The binder covered a stretch of β-strands on a bacterial DUF3862 domain-containing protein, along with the loops at its edges. The target's strands presented nonpolar I57, I70 and F76 among polar and charged residues such as S55, K66, R68 and T75, while its loops contributed M30, A50 and L51, numbered along this sequence: MKHILLGGLIALLLTGCGKLNRENYDKLKMGISYAEASSILGKAERCDDALGTTSCIWGDEGKNIKIRFIADKATFFSSEGIN

The binder was a nanobody, which started as: EVQLVESGGGVVQPGGSLRLSCAASGFTFSDYYMYWYRQAAGIERELIASINPGGYTVYVDSVKGRFTISRDNSENTMYLQMNSLRAEDTGLYYCARERGPVGEAIFFDRGDYLYWGQGTLVTVSS

Backbone model:
């Protein structure tokens, strides 16, 4: 039981941290598509559509990248916990 | 208090031009994403264009090449230059502000993340 929990936690942490870094964040440019952002960051953890925009988050509360898309063009970027 | 006041609407013939203004007050205008929406009778509001604090713009396909969004941060004003107007451009035009400034944006707020102006009416008719 303990080795299963440890293995799962380690894999989750490594997967979560591997793509959310400064090098990848610096590759994000205004106007990129979701597909282009996904090629850099992987699949977004959550996306929500409202009022003609799509808002996506990669990561969690403590370490994340947030991108807003309009007409499949990135218009807004923010990050937390990225160095 | 946050206020957004649209002006510049009116009646114009097809092919004509109008320039809308959105005067902003009650917040640090230069820190915020701004939007133009429009609403035809019986239809939900439609996003037209956005502009970020640094001046990056995005347009929906129906207005791309005809409309230009811009901002003057020193005057706390956003603009929409509308050229080559068509009958289907008729509607109430709203400016809208992102709920939070860039860097502090509230992302998943159940669709209630914009502040709205009162709207200015644009009528395109012969």
């Amino acid at each position: 039981m303990k080795h299963i929990l440890l293995g799962g936690l380690i894999a989750l942490l490594l997967t979560g941290c591997g793509k959310l870094n400064r090098e990848n964040y610096d590759k994000l440019k205004m106007g990129i598509s979701y597909a282009e952002a996904s090629s850099i960051l992987g699949k977004a953890e959550r996306c929500d559509d409202a009022l003609g925009t799509t808002s996506c988050i990669w990561g969690d509360e403590g370490k994340n990248i947030k991108i807003r898309f309009i007409a499949d063009k990135a218009t807004f970027f923010s990050s937390e916990g990225i160095n | 208090e946050v206020q957004l006041v649209e002006s510049g609407g009116g009646v114009v013939q097809p092919g004509g031009s109008l320039r809308l203004s959105c005067a902003a007050s009650g917040f640090t205008f230069s820190d915020y994403y701004m939007y133009w929406y429009r609403q035809a009778a019986g239809i939900e509001r439609e996003l037209i264009a956005s502009i970020n604090p640094g001046g990056y713009t995005v347009y929906v396909d129906s207005v791309k090449g005809r409309f230009t969004i811009s901002r003057d941060n020193s005057e706390n004003t956003m603009y929409l230059q509308m050229n080559s107007l068509r009958a289907e451009d008729t509607g109430l035009y709203y400016c809208a502000r992102e709920r939070g400034p860039v860097g502090e944006a509230i992302f998943f707020d159940r669709g209630d993340y914009l502040y709205w102006g009162q709207g200015t009416l644009v009528t395109v008719s012969s």

Numbering runs sequentially along each chain and follows no antibody scheme. All structures and changes in binding were computed predictions, with nothing measured in the lab.

## Y56→T

In the binder's CDR2, Y56 lay against target M30 and hydrogen-bonded to the backbone of G31. With threonine there, the mutant was a poorer predicted binder than the start. The model could not place it reliably on the target, perhaps because threonine is too short to cover M30.

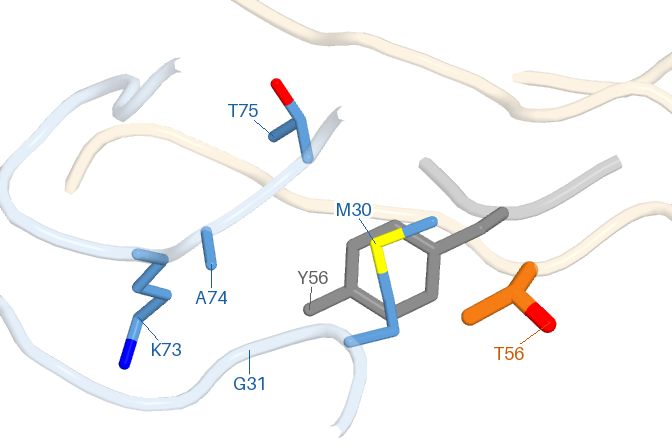
Y56→T, with the old side chain in gray, the new in orange, and target residues including M30, G31 and T75 in blue. In every panel, a dashed line is a polar contact in that particular model; only those that persist from model to model count as bonds in the text.

## Y113→L

Y113 of CDR3 touched target A50, L51 and R68, and formed hydrogen bonds to T53 and the A50 backbone. The leucine mutant was about as likely to bind, by the model. Leucine kept no consistent contact, which suggested that the tyrosine's interactions had added little.

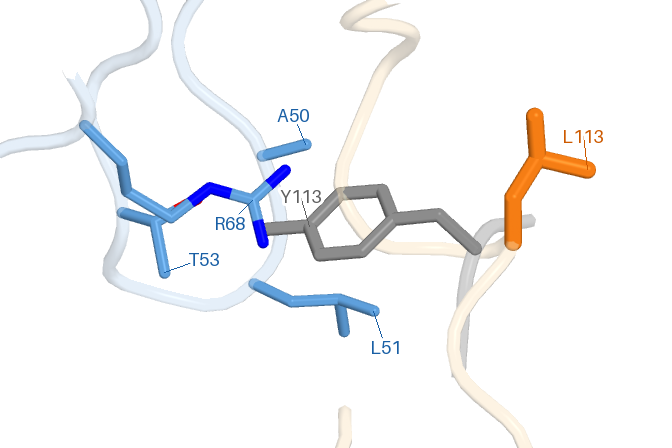
Y113→L beside target A50, L51, T53 and R68.

## G111→M

G111, also in CDR3, only grazed target A50 and L51. Methionine left predicted binding essentially unchanged. It merely brushed L51, while binder Y113 lost its hold on A50 and L51. The added side chain apparently found nothing to fill.

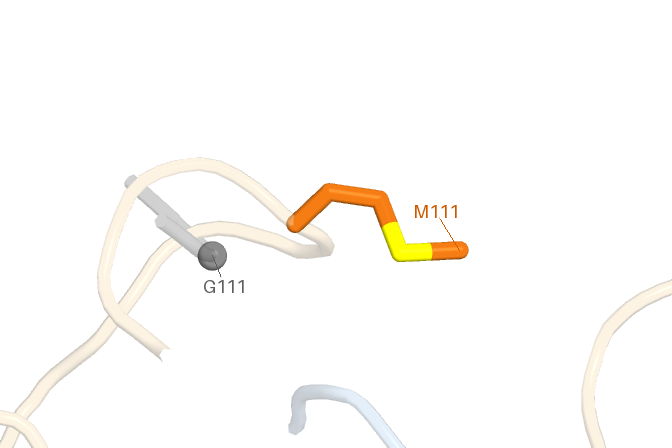
G111→M, with the old binder laid onto the new pose.

## G111→V

The same glycine, at the fringe of target A50 and L51, was swapped for valine. This mutant was neither a better nor a poorer predicted binder, so the start remained the working design. Binder Y35 gained a hydrogen bond to target R68, but valine had no lasting contact, as expected of a peripheral position.

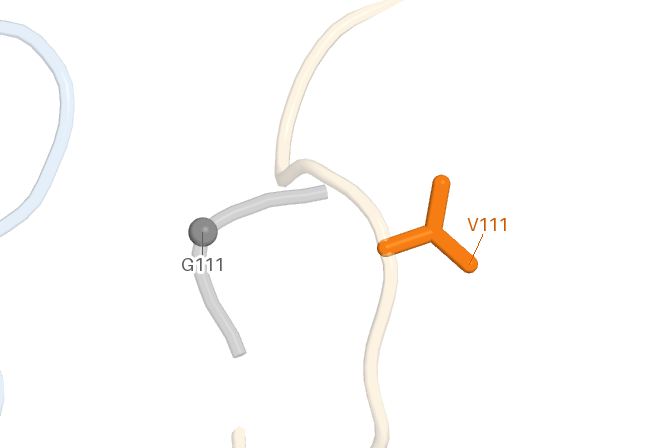
G111→V, with the old binder superimposed on the new pose.

## N52→L

N52 in CDR2 made only glancing contact with target M30 and T75. Leucine made the nanobody far more likely to bind, by the model, and this mutant became the working design. L52 settled against both residues, probably because a nonpolar side chain suited the methionine and the threonine's methyl group better than an amide did. Nearby, binder Y33 and S50 took over from L47 on target I70.

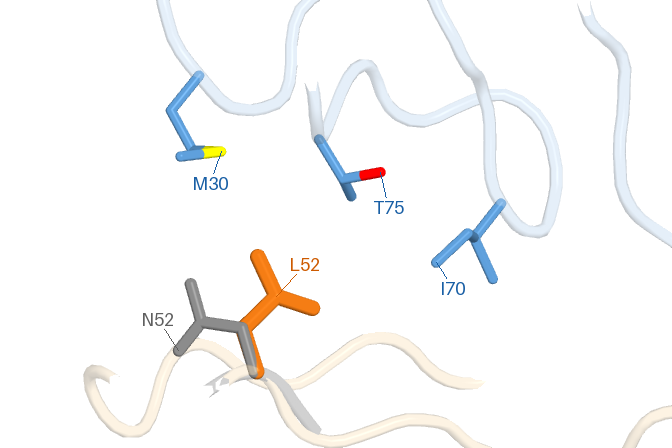
N52→L near target M30, I70 and T75, with the old binder laid onto the new pose.

## Y56→D

In the working design, binder Y56 rested on target M30 and T75. Aspartate in its place gave a far poorer predicted binder. No trustworthy pose emerged, though a short, charged side chain would plausibly be a bad match for a methionine surface.

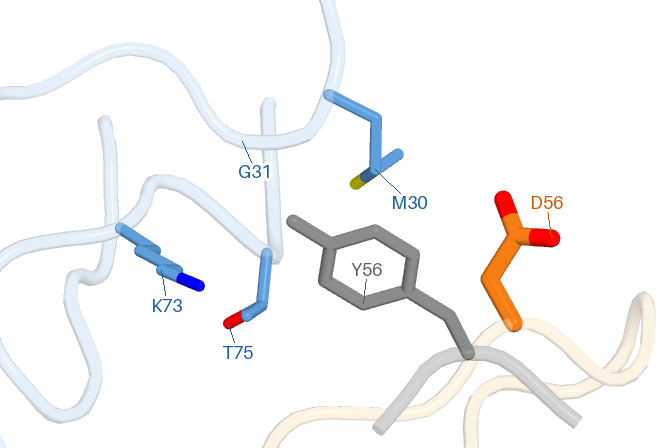
Y56→D with target M30, G31, K73 and T75.

## Y113→W

Binder Y113 by now made just a hydrogen bond to target R68. The tryptophan mutant was a better predicted binder, and the swap was carried forward. W113 lay against target A50 and T53, while binder F107 gained a backbone hydrogen bond to target S55 and F108 also met that serine. The broader ring may have covered surface that tyrosine and leucine could not hold as well.

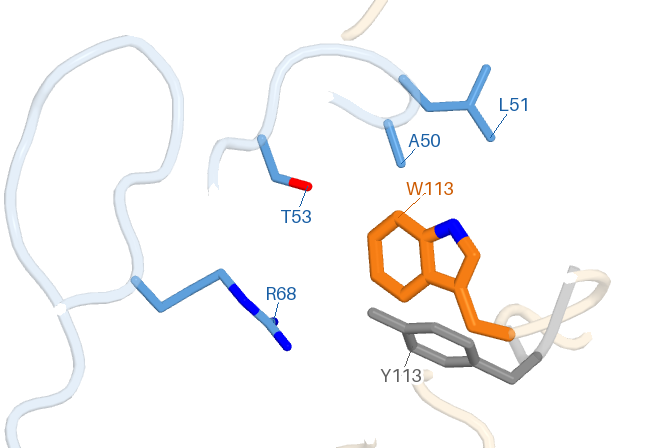
Y113→W beside target A50, L51, T53 and R68.

## D109→K

D109 in CDR3 formed a salt bridge with target R46 but also sat near the like charge of D48. Reversing its charge made no real difference to predicted binding, and the swap was not kept. Lysine found no stable partner, so the lost attraction and the relieved repulsion may have roughly cancelled.

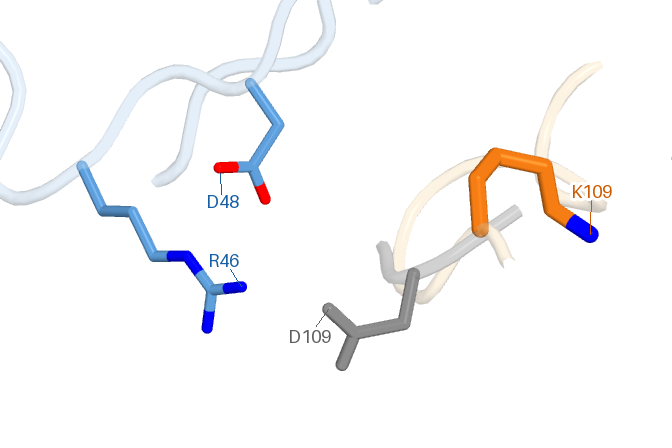
D109→K near target R46 and D48.

## R110→P

R110 of CDR3 hydrogen-bonded to target T53 and leaned on R68 despite their shared positive charge. By the model, the proline mutant was about as likely to bind as the working design, which stayed unchanged. Proline did not engage the target, and small contacts came and went elsewhere. The arginine seemed dispensable.

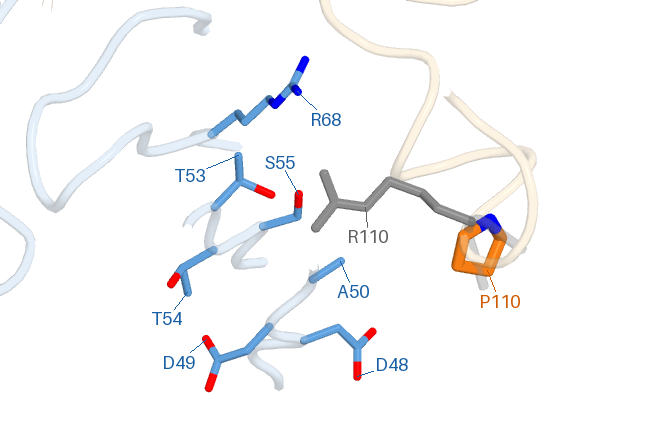
R110→P with target residues including A50, T53 and R68.

## Y56→F

This swap removed the hydroxyl from binder Y56, which lay on target M30 and T75. Predicted binding held level, and tyrosine was retained. Phenylalanine kept both contacts and also touched target G31. Set beside threonine and aspartate, it pointed to the ring as the useful part of the residue.

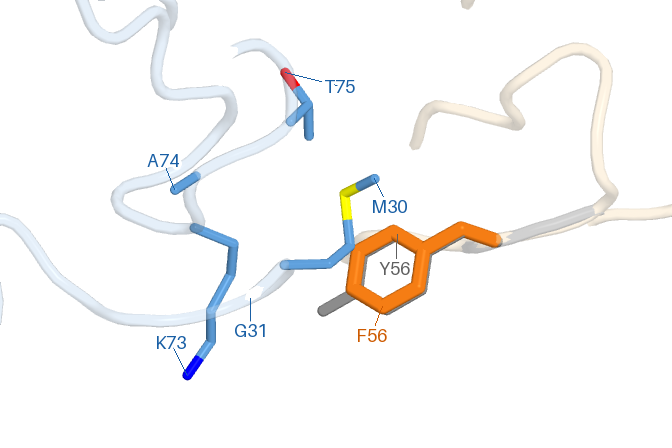
Y56→F with target residues including M30, G31 and T75.

## F107→Y

F107 of CDR3 nestled among target S55, C56, K66, I67, R68 and F76. Adding a hydroxyl made the mutant far less likely to bind, by the model. Tyrosine lost that packing and made only a backbone hydrogen bond to R68. The site probably had no room, or no polar partner, for the extra group.

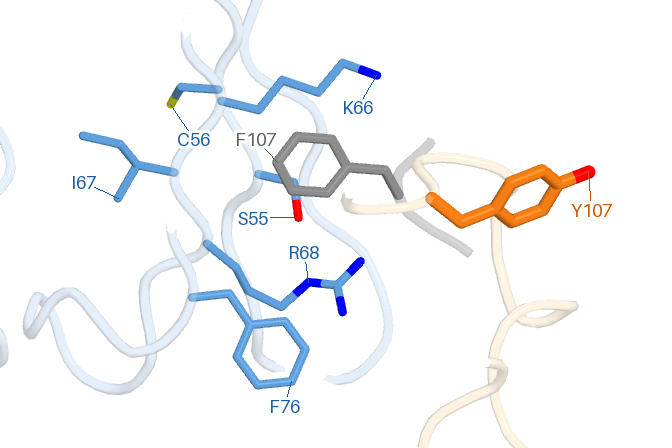
F107→Y with target S55, C56, K66, I67, R68 and F76.

## G103→I

G103 in CDR3 scarcely reached target F76. Isoleucine yielded a better predicted binder and joined the working design. It pressed against target R68 and F76, while neighbouring binder E104 gained a salt bridge to target K66 and a contact with F76. The branched side chain likely filled a gap and may have helped position the loop.

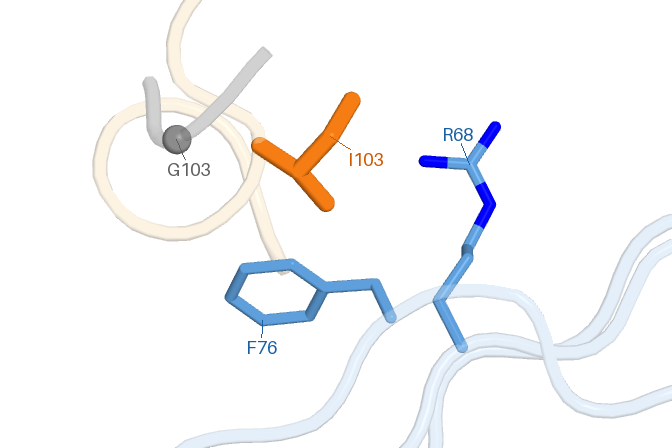
G103→I near target R68 and F76, with the old binder laid onto the new pose.

## R110→E

With I103 in place, binder R110 touched only target A50. The glutamate mutant was a comparable predicted binder and was set aside. Glutamate made no persistent contact, suggesting that charge mattered little here.

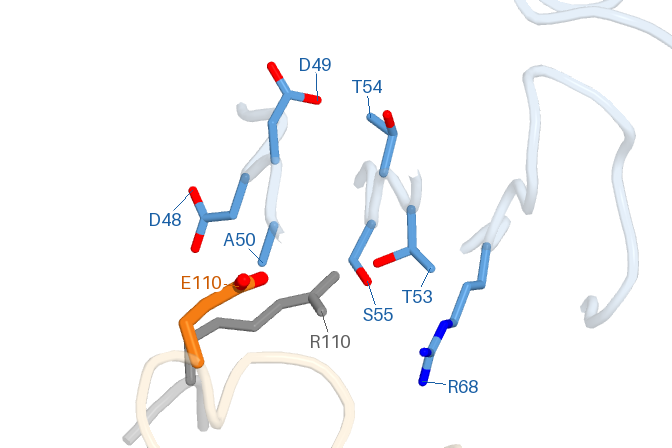
R110→E with target residues including D48, A50 and R68.

## F107→H

Binder F107 still occupied the site lined by target S55, C56, K66 to R68 and F76, with a backbone hydrogen bond to S55. Swapping in histidine produced a poorer predicted binder. Histidine touched and hydrogen-bonded to R68 alone, and binder E104 lost its contacts with K66 and F76. As with tyrosine, a more polar ring appeared ill suited to the site.

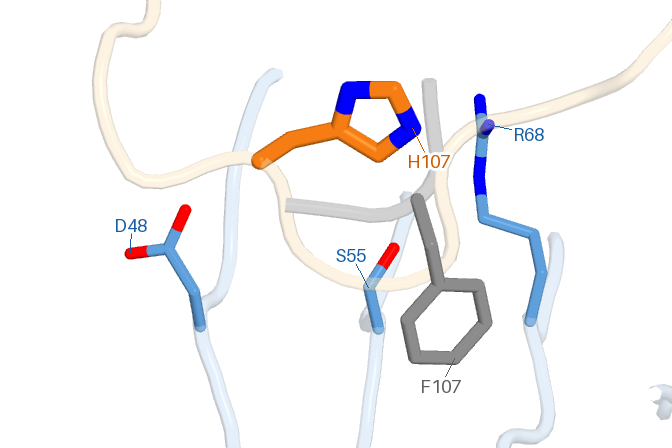
F107→H near target D48, S55 and R68.

## R110→Q

Binder R110, resting on target A50, was changed to glutamine. The modelled likelihood of binding hardly moved, and arginine stayed. Glutamine just skimmed target D48, D49 and A50, consistent with a tolerant position at the rim.

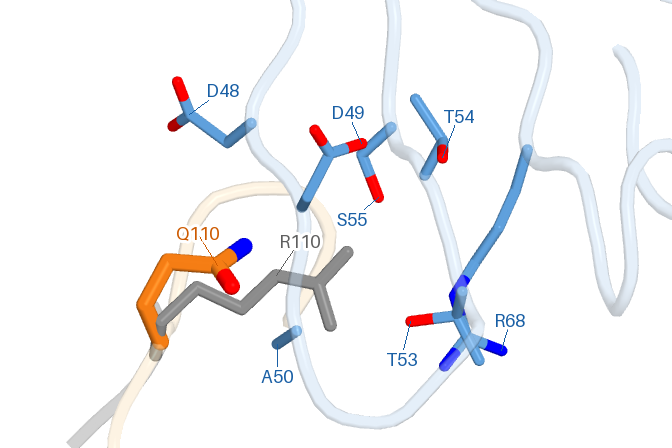
R110→Q with target residues including D48, D49 and A50.

## S50→I

S50 in CDR2 sat against target I70. With isoleucine, the nanobody was a far poorer predicted binder. I50 still touched I70, but binder Y33 and Y35 lost their contacts with it as L47 moved in. The extra bulk probably crowded the tyrosines away.

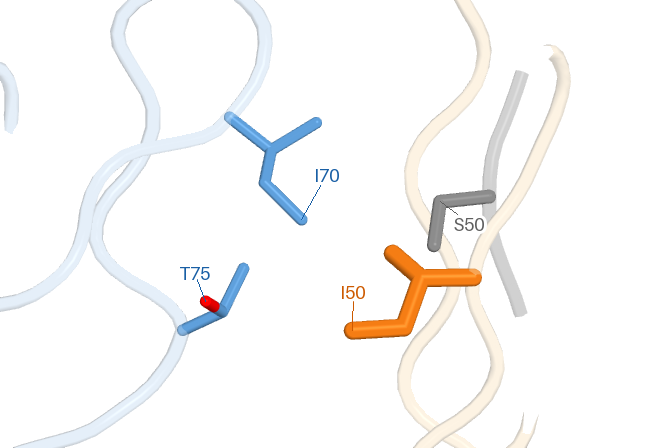
S50→I beside target I70 and T75.

## The resulting design

The best design combined N52→L/G103→I/Y113→W and was far more likely to bind than the start, by the model, with a confidently predicted interface.

Its sequence was: EVQLVESGGGVVQPGGSLRLSCAASGFTFSDYYMYWYRQAAGIERELIASILPGGYTVYVDSVKGRFTISRDNSENTMYLQMNSLRAEDTGLYYCARERGPVIEAIFFDRGDWLYWGQGTLVTVSS

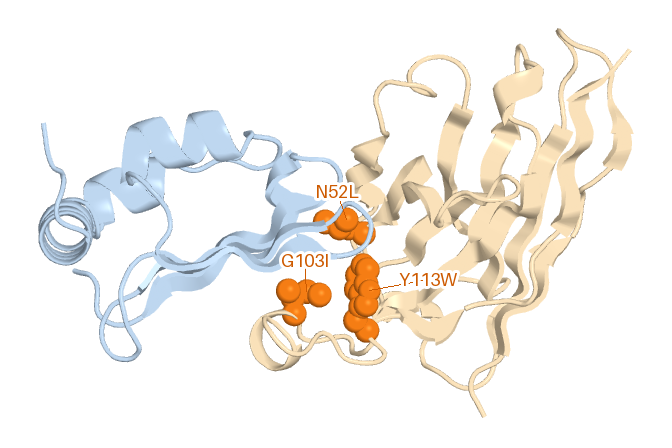
The whole final complex, with the target in pale blue, the binder in pale orange and the side chains of N52→L/G103→I/Y113→W as orange spheres.

The predictions favored nonpolar side chains sized to each patch of this target. In CDR3, that meant phenylalanine at 107 among target S55, R68 and F76, isoleucine at 103 over R68 and F76, and tryptophan at 113 against A50 and T53. In CDR2, it meant leucine at 52 and an aromatic ring at 56 on the target's M30 and T75 patch, with a small residue at 50 leaving room around target I70. Salt bridges from binder E98 to target R68 and from binder E104 to target K66 accompanied this packing, though neither glutamate was varied.

Binder positions 109 to 111 tolerated every swap tried but offered no predicted gain. The model disfavored short polar or charged residues at 56, a more polar ring at 107 and added bulk at 50.